Substitutions in a nanobody modelled against a bacterial thioredoxin-like protein

The target was a bacterial thioredoxin-like fold domain-containing protein: MEITLQYFDGCPNWQTVERRLTELISGRPDLTSKRELVATAEQAERIGFRGSPSILVDGVDPFADPNVPVGLACRVYATPAGPAGAPTTPQLREVVLGDA

The starting binder was a nanobody of 125 residues: EVQLVESGGGVVQPGGSLRLSCAASGFTLSSYDMYWYRQAAGIERELIAAIFTDGDIDYVDSVKGRFTISRDNSENTMYLQMNSLRAEDTGLYYCARLEGRGYGGYMRMEDYLSWGQGTLVTVSS

Computed backbone of the complex, before any changes:
Amino acid sequence: MEITLQYFDGCPNWQTVERRLTELISGRPDLTSKRELVATAEQAERIGFRGSPSILVDGVDPFADPNVPVGLACRVYATPAGPAGAPTTPQLREVVLGDA
Amino acid sequence: EVQLVESGGGVVQPGGSLRLSCAASGFTLSSYDMYWYRQAAGIERELIAAIFTDGDIDYVDSVKGRFTISRDNSENTMYLQMNSLRAEDTGLYYCARLEGRGYGGYMRMEDYLSWGQGTLVTVSS
């Protein structure tokens, strides 16, 4: 299983997500992760990038919402505590490792 | 009433340092994701640093290694220590709080932020 962390340089929140994912997949050789830079607005439109950070699990965004705008912007996630700049660790665990 | 008041801006030479403060009132600063943004003339505001409620800190590459975000929960104040300042760092600096209201994913993050008034930083020789 491969996890892709899509990001752009103008929004640093992907760094927090990367740290959380590294903790979750530690000691799991069957899980891999990679970063994918989205460098331009044209690229974002072509691939449907809905802001930094975006997370793909085997190419599928488990947080997908067609109403989130495509573009080079910080993405807002709905969490139990309200809007946030990154999914919580429990939310990431659920989509990467299954229900905890 | 929620208020964010930035201070500490000024005129400094290239290579110099400044420390900005963001004094918060009407809420507990450590309970919200907090951000520093800056705006040069004629440009949209750009995010430069973030501090999450759990203490995670992120910087954009253009300031990483030169700027340090921190908070003092006893003073309900966030700081931005800016070192090795360059001309391109000139601009109006804002602190911002990510609102706790549950808007859907129809808008950019900046549409969910409460802003201070800003403090001006000028880096010139």
């Amino acid at each position: 299983m491969e996890i892709t962390l899509q990001y752009f340089d103008g929004c640093p929140n992907w760094q927090t997500v990367e740290r959380r994912l590294t903790e979750l997949i530690s000691g799991r050789p069957d899980l891999t992760s990679k970063r994918e830079l989205v460098a331009t607005a044209e690229q974002a439109e072509r691939i449907g990038f809905r802001g930094s950070p975006s997370i793909l699990v085997d190419g599928v965004d488990p947080f997908a919402d067609p109403n989130v705008p495509v573009g080079l912007a910080c993405r807002v996630y709905a969490t139990p505590a309200g809007p946030a700049g990154a999914p919580t660790t429990p939310q990431l665990r659920e989509v990467v490792l299954g229900d905890a | 009433e929620v208020q964010l008041v930035e201070s500490g801006g000024g005129v400094v030479q290239p290579g110099g340092s400044l420390r900005l403060s963001c004094a918060a009132s009407g809420f507990t600063l450590s309970s919200y994701d907090m951000y520093w943004y800056r705006q040069a003339a004629g440009i949209e505001r750009e995010l430069i640093a973030a501090i999450f409620t759990d203490g995670d800190i992120d910087y954009v590459d253009s300031v990483k290694g030169r700027f340090t975000i921190s908070r003092d929960n006893s003073e309900n104040t966030m700081y931005l220590q800016m070192n090795s300042l360059r001309a391109e760092d000139t601009g109006l600096y804002y602190c911002a709080r990510l609102e706790g209201r549950g808007y859907g994913g129809y808008m950019r993050m900046e549409d969910y932020l409460s802003w201070g008034q800003g403090t001006l930083v000028t880096v010139s020789s």

The site combined a helical face of the target, carrying P12, N13, Q15, T16, R19 and R20, with loops around D9, V68, C74 and A84. The binder's CDR2 lay against the helix, CDR1 reached target N13, and CDR3 met the loops. Numbering ran sequentially along each chain and followed no antibody scheme. All structures and effects on binding came from prediction, not measurement. Each step was compared with the parent sequence, the best design up to that point.

When I57D was introduced, predicted binding weakened. This CDR2 residue had hydrogen-bonded to target R19 through its backbone, whereas the aspartate only grazed the arginine. An acid placed near a base does not necessarily form a salt bridge.

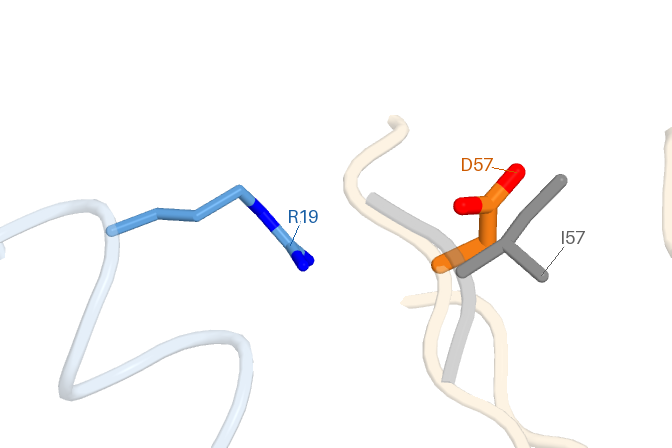
Binder I57D beside target R19, with the old side chain gray, the new one orange and target residues blue. Only one of the repeated predictions is pictured each time, with dashes for its possible hydrogen bonds; a bond that most other predictions lack is treated as absent in the text.

Variant F52M showed a gain in predicted affinity and became the parent sequence. In CDR2, phenylalanine had rested against target N13, T16, G85 and A86. Methionine kept only N13 and G85, but binder D58 gained a hydrogen bond to target N13. The slimmer, flexible side chain may have let its neighbours settle against the helix.

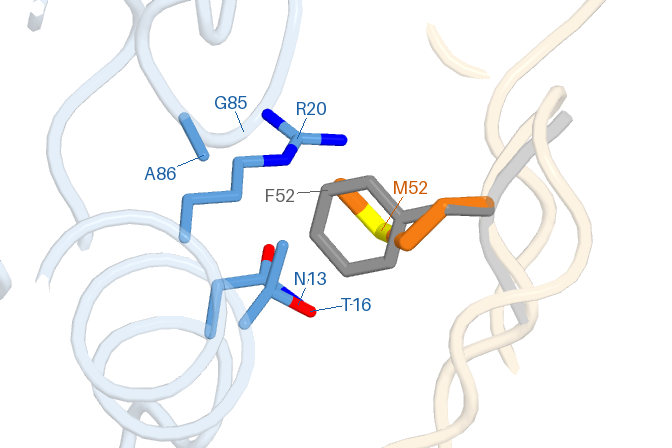
Binder F52M with target N13, T16, R20, G85 and A86.

With D33T, expected affinity fell sharply. The CDR1 aspartate had hydrogen-bonded to the backbone of target G85, while threonine merely brushed target P83 and A84. Binder Y35 also lost its bond to target N13. A carboxylate suits an exposed backbone amide, and threonine apparently could not replace it.

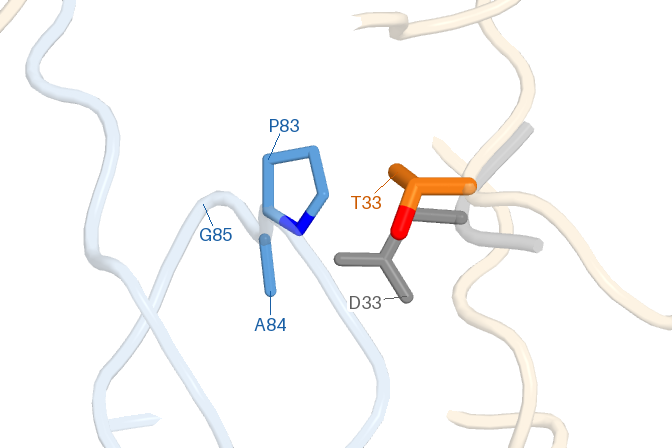
Binder D33T with target P83, A84 and G85.

The I57T + M107Y variant was predicted to bind more strongly, and both substitutions joined F52M in the parent sequence. Binder T57 retained the backbone bond to target R19. In CDR3, Y107 lay against target V68, where methionine had made no lasting contact. Binder D58 added contact with target N13, although binder D56 lost its salt bridge to target R20. The new aromatic contact may have helped, but neither substitution was tested alone.

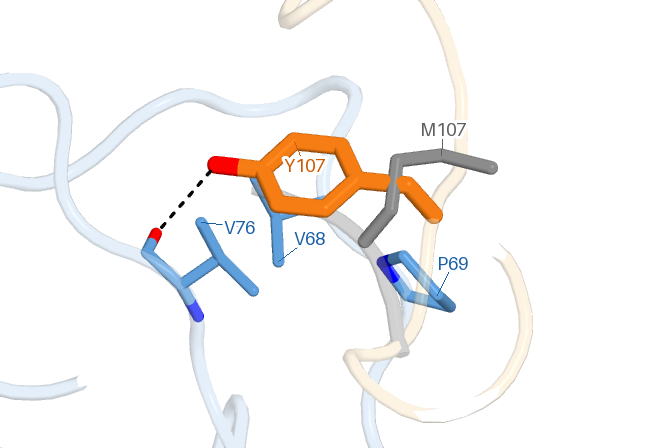
Binder M107Y with target V68, P69 and V76.

For D58N + L98F, the prediction was a decline in affinity. In CDR2, N58 replaced a salt bridge to target R19 with a hydrogen bond. In CDR3, F98 kept target P83 and A84 and also reached V76. Binder K64 lost its bond to target Q15. This step alone could not show which substitution was responsible.

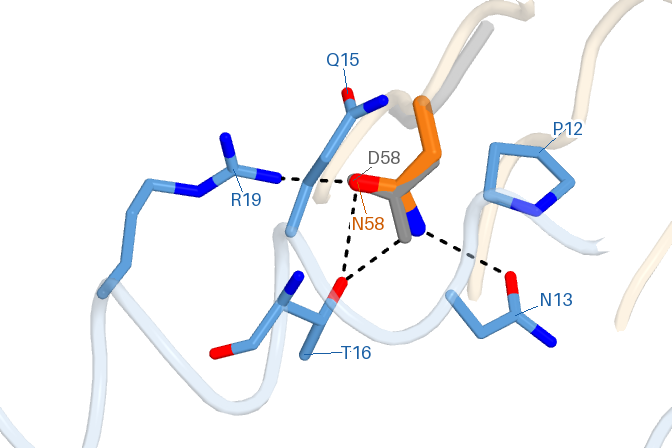
Binder D58N with target P12, N13, Q15, T16 and R19.

Introducing D58Q + Y59V greatly weakened modelled binding. Binder V59 preserved the backbone bond to target Q15. Binder Q58 still bonded to target T16 but lost the links to N13, R19 and the T16 backbone. Glutamine may have been too long for this polar network, though the valine could have contributed.

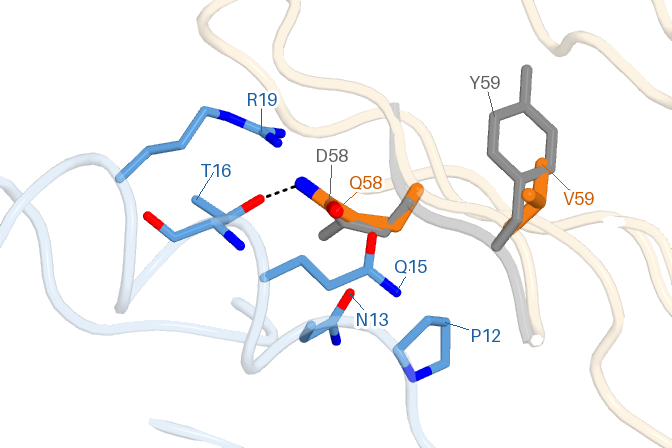
Binder D58Q + Y59V with target P12, N13, Q15, T16 and R19.

Variant Y35S suffered a large loss in predicted affinity. The CDR1 tyrosine had hydrogen-bonded to target N13, whereas serine found no stable partner, and the bond from binder D58 to that asparagine also disappeared. Serine kept a hydroxyl but presumably lacked the reach to use it.

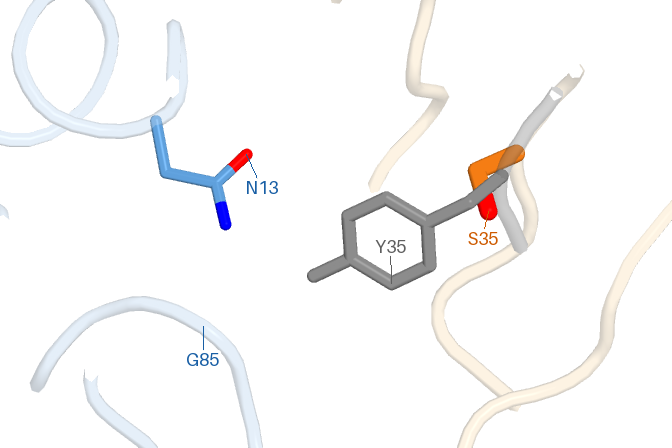
Binder Y35S with target N13 and G85.

With D33L, expected affinity dropped steeply. The binder's aspartate had touched target A84 and bonded to the G85 backbone, a bond that a leucine side chain cannot make. The variant could not be placed reliably on the target, so this explanation rested on the old contacts.

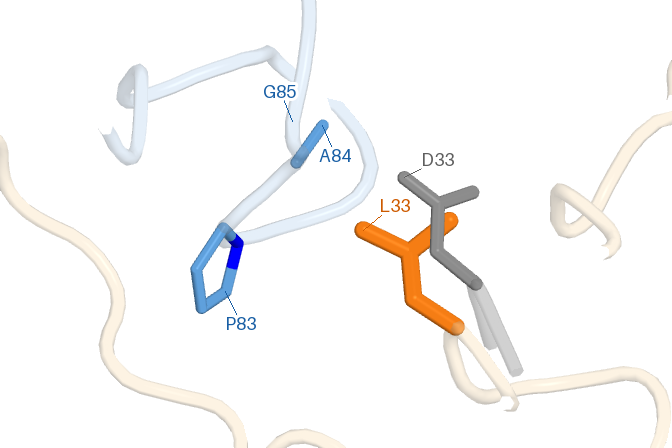
Binder D33L with target P83, A84 and G85.

The D54S + D56Y variant was a far weaker binder in the prediction, and its position on the target was uncertain. These CDR2 aspartates had formed salt bridges with target R20 and R19, respectively. Removing both charges opposite a basic patch was a likely cause, though their separate roles remained unknown.

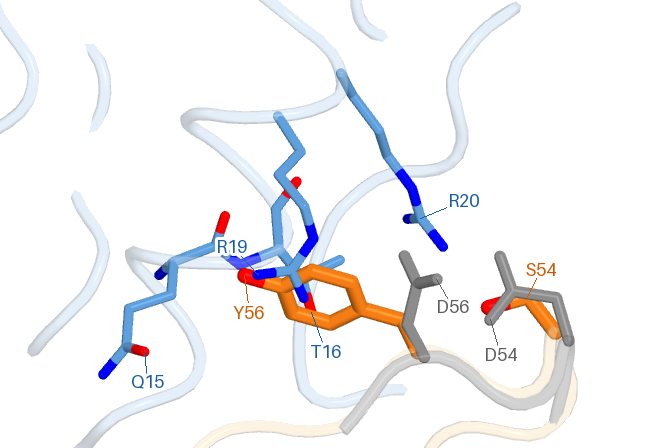
Binder D54S + D56Y, laid onto the earlier design's pose, with target Q15, T16, R19 and R20.

For D33S + M52R, computed affinity declined severely, and no dependable complex emerged. The pair removed both the carboxylate bonded to target G85 and the methionine lying against target N13 and G85. Arginine also brought positive charge toward a basic helix, but its effect could not be separated from that of serine.

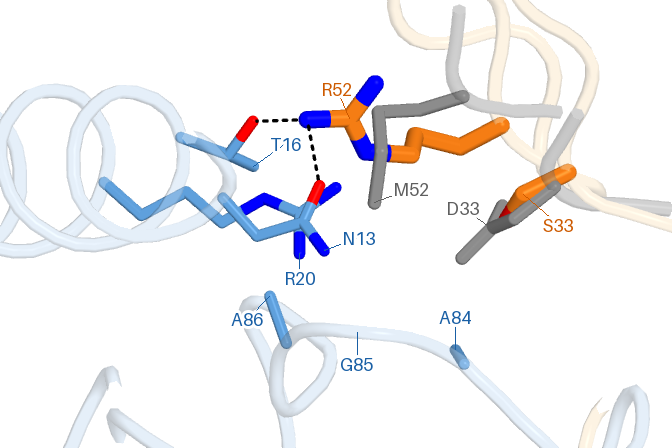
Binder D33S + M52R with target N13, T16, R20, A84, G85 and A86.

When D33F + Y106D was introduced, predicted binding became much weaker. Phenylalanine could not supply the bond to target G85, and a charge replaced the CDR3 ring that had rested on target V68. Either might have mattered, and the modelled arrangement was too uncertain to interpret.

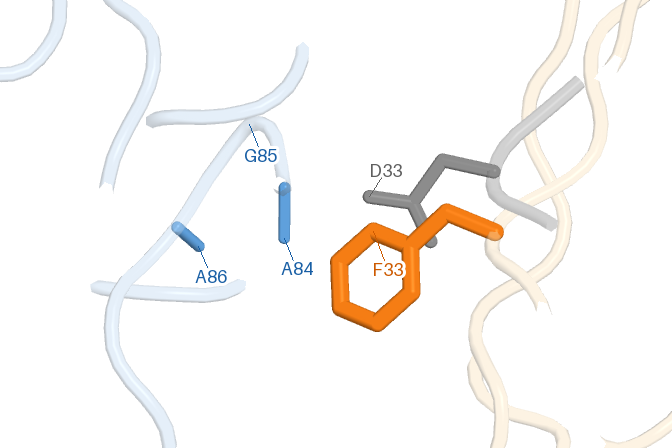
Binder D33F with target A84, G85 and A86.

Variant M52N lost predicted affinity. Asparagine made new hydrogen bonds to target N13 and T16, but the binder shifted, breaking the bonds from its D33 to target G85 and its Y35 to target N13. The new polar contacts seemed to come at the expense of a better overall fit.

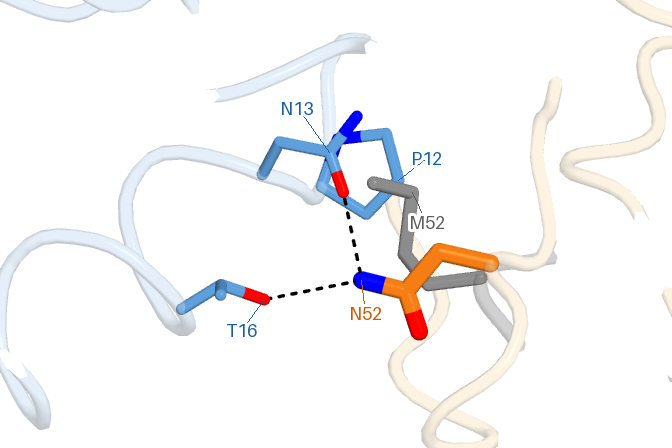
Binder M52N with target P12, N13 and T16, the old binder laid onto the new pose.

With Y59Q, affinity was expected to decrease. The backbone bond from this CDR2 position to target Q15 survived, and only the snug contact of binder D58 with target N13 was lost. The contacts did little to explain this outcome.

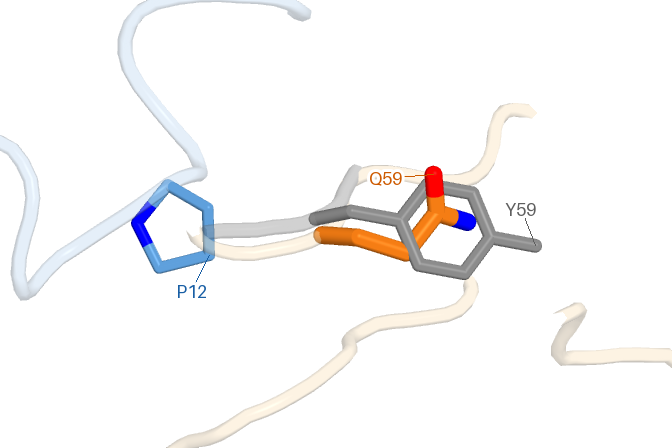
Binder Y59Q with target P12.

The D58S + G105A variant was predicted to bind about as well as the parent sequence and was not carried forward. Binder S58 hydrogen-bonded to target T16, R19 and the P12 backbone, while position 105 in CDR3 still only skimmed the loop at target N67. A small polar residue thus appeared tolerable at 58, although opposing effects of the two substitutions were possible.

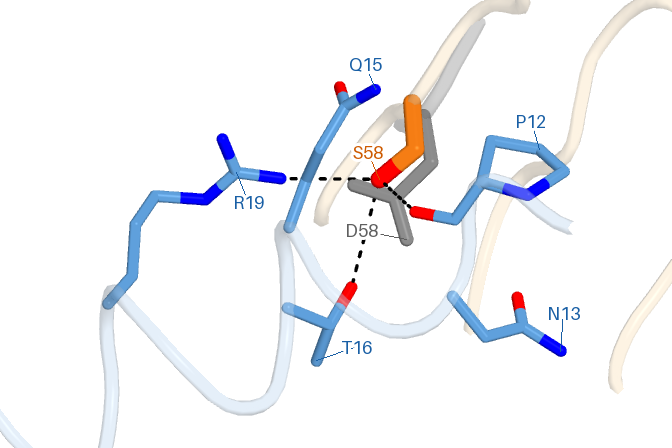
Binder D58S with target P12, N13, Q15, T16 and R19.

For D58I, the prediction was a large decline in affinity. Isoleucine still lay against target P12, N13 and Q15, but the hydrogen bonds and the salt bridge to target R19 were gone. Covering this polar surface without bonding to it was probably costly.

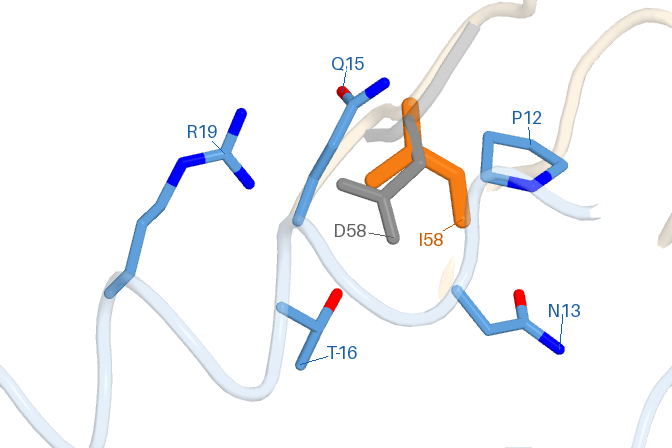
Binder D58I with target P12, N13, Q15, T16 and R19.

Introducing L98A greatly weakened computed binding and left the binder without a trustworthy placement. The CDR3 leucine had covered target P83 and A84, and alanine was probably too small to fill the space over this nonpolar patch.

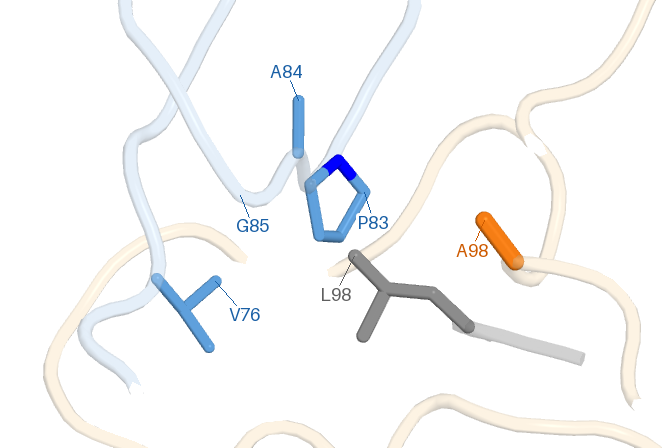
Binder L98A with target V76, P83, A84 and G85.

Variant D58K showed a heavy loss in predicted affinity. Lysine retained a hydrogen bond to target T16 but lost N13 and R19, and binder D33 and M52 both let go of target G85. Its length and its positive charge near the target's arginine were plausible causes.

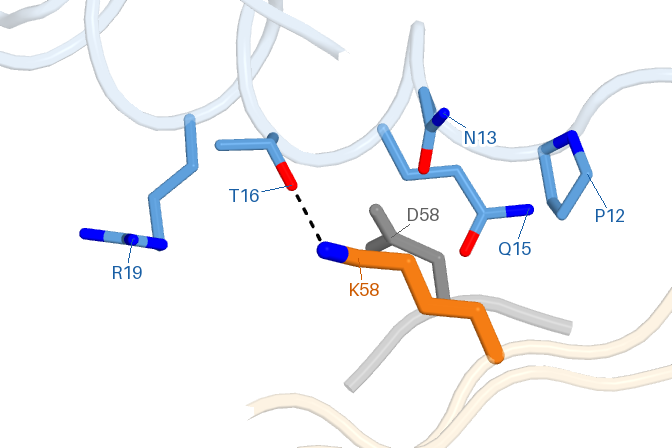
Binder D58K with target P12, N13, Q15, T16 and R19.

With D58N alone, expected affinity increased, and the substitution entered the parent sequence. Asparagine kept the hydrogen bonds to target N13 and T16, including the T16 backbone, and exchanged the salt bridge to R19 for a hydrogen bond. Binder D56 gained a bond to target T16. A neutral amide may have served this network at a lower cost of shedding water. Since D58N + L98F had fared worse against the same parent sequence, L98F was the likely liability in that pair.

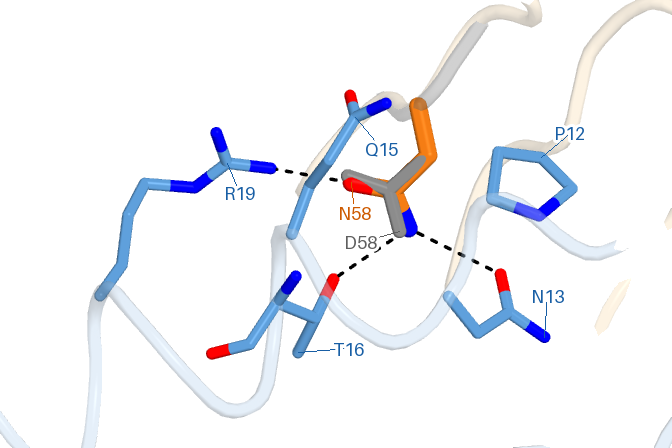
Binder D58N with target P12, N13, Q15, T16 and R19.

The D33M + Y106I variant was predicted to be a much weaker binder. Its M33 touched target A84 but lacked the bond to G85. Its I106 settled on target V76, where tyrosine had only grazed N67 and P69, and binder M109 lost its backbone bond to target C74. Either lost bond could have contributed.

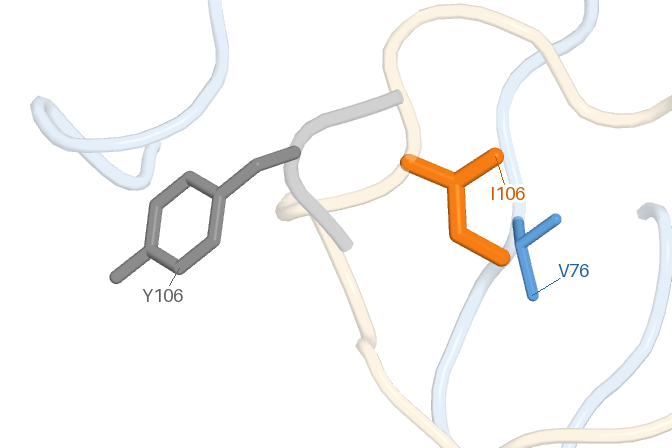
Binder Y106I with target V76, the old binder laid onto the new pose.

The best design carried F52M + I57T + D58N + M107Y, had a confidently modelled interface, and was predicted to bind far better than the start: EVQLVESGGGVVQPGGSLRLSCAASGFTLSSYDMYWYRQAAGIERELIAAIMTDGDTNYVDSVKGRFTISRDNSENTMYLQMNSLRAEDTGLYYCARLEGRGYGGYYRMEDYLSWGQGTLVTVSS

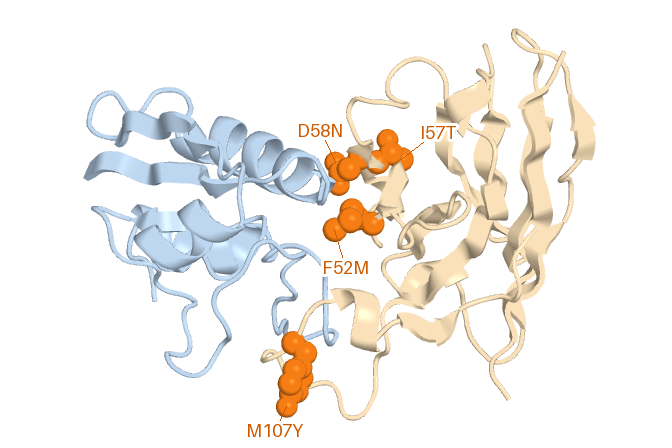
The whole final complex, with the target pale blue, the binder pale orange and the side chains that differ from the start as orange spheres.

Against the target's helix, the predictions favored a short polar side chain at binder position 58, best of all asparagine, bonding to target N13, T16 and R19. They preferred methionine to phenylalanine or asparagine at binder position 52, and tyrosines at 35 and 59. They also favored keeping the binder's acidic pair, D54 and D56, opposite the target's arginines.

Against the loops, they favored binder D33 for its bond to the backbone of target G85, since every variant lacking it fared far worse. Binder position 98 was best served by a medium-sized nonpolar leucine, and binder T57 and Y107 were supported only as a pair. The changes to avoid in the binder were long or nonpolar side chains at 58, truncation at 35 or 98, and new contacts gained at the cost of the hydrogen bonds from D33 and Y35.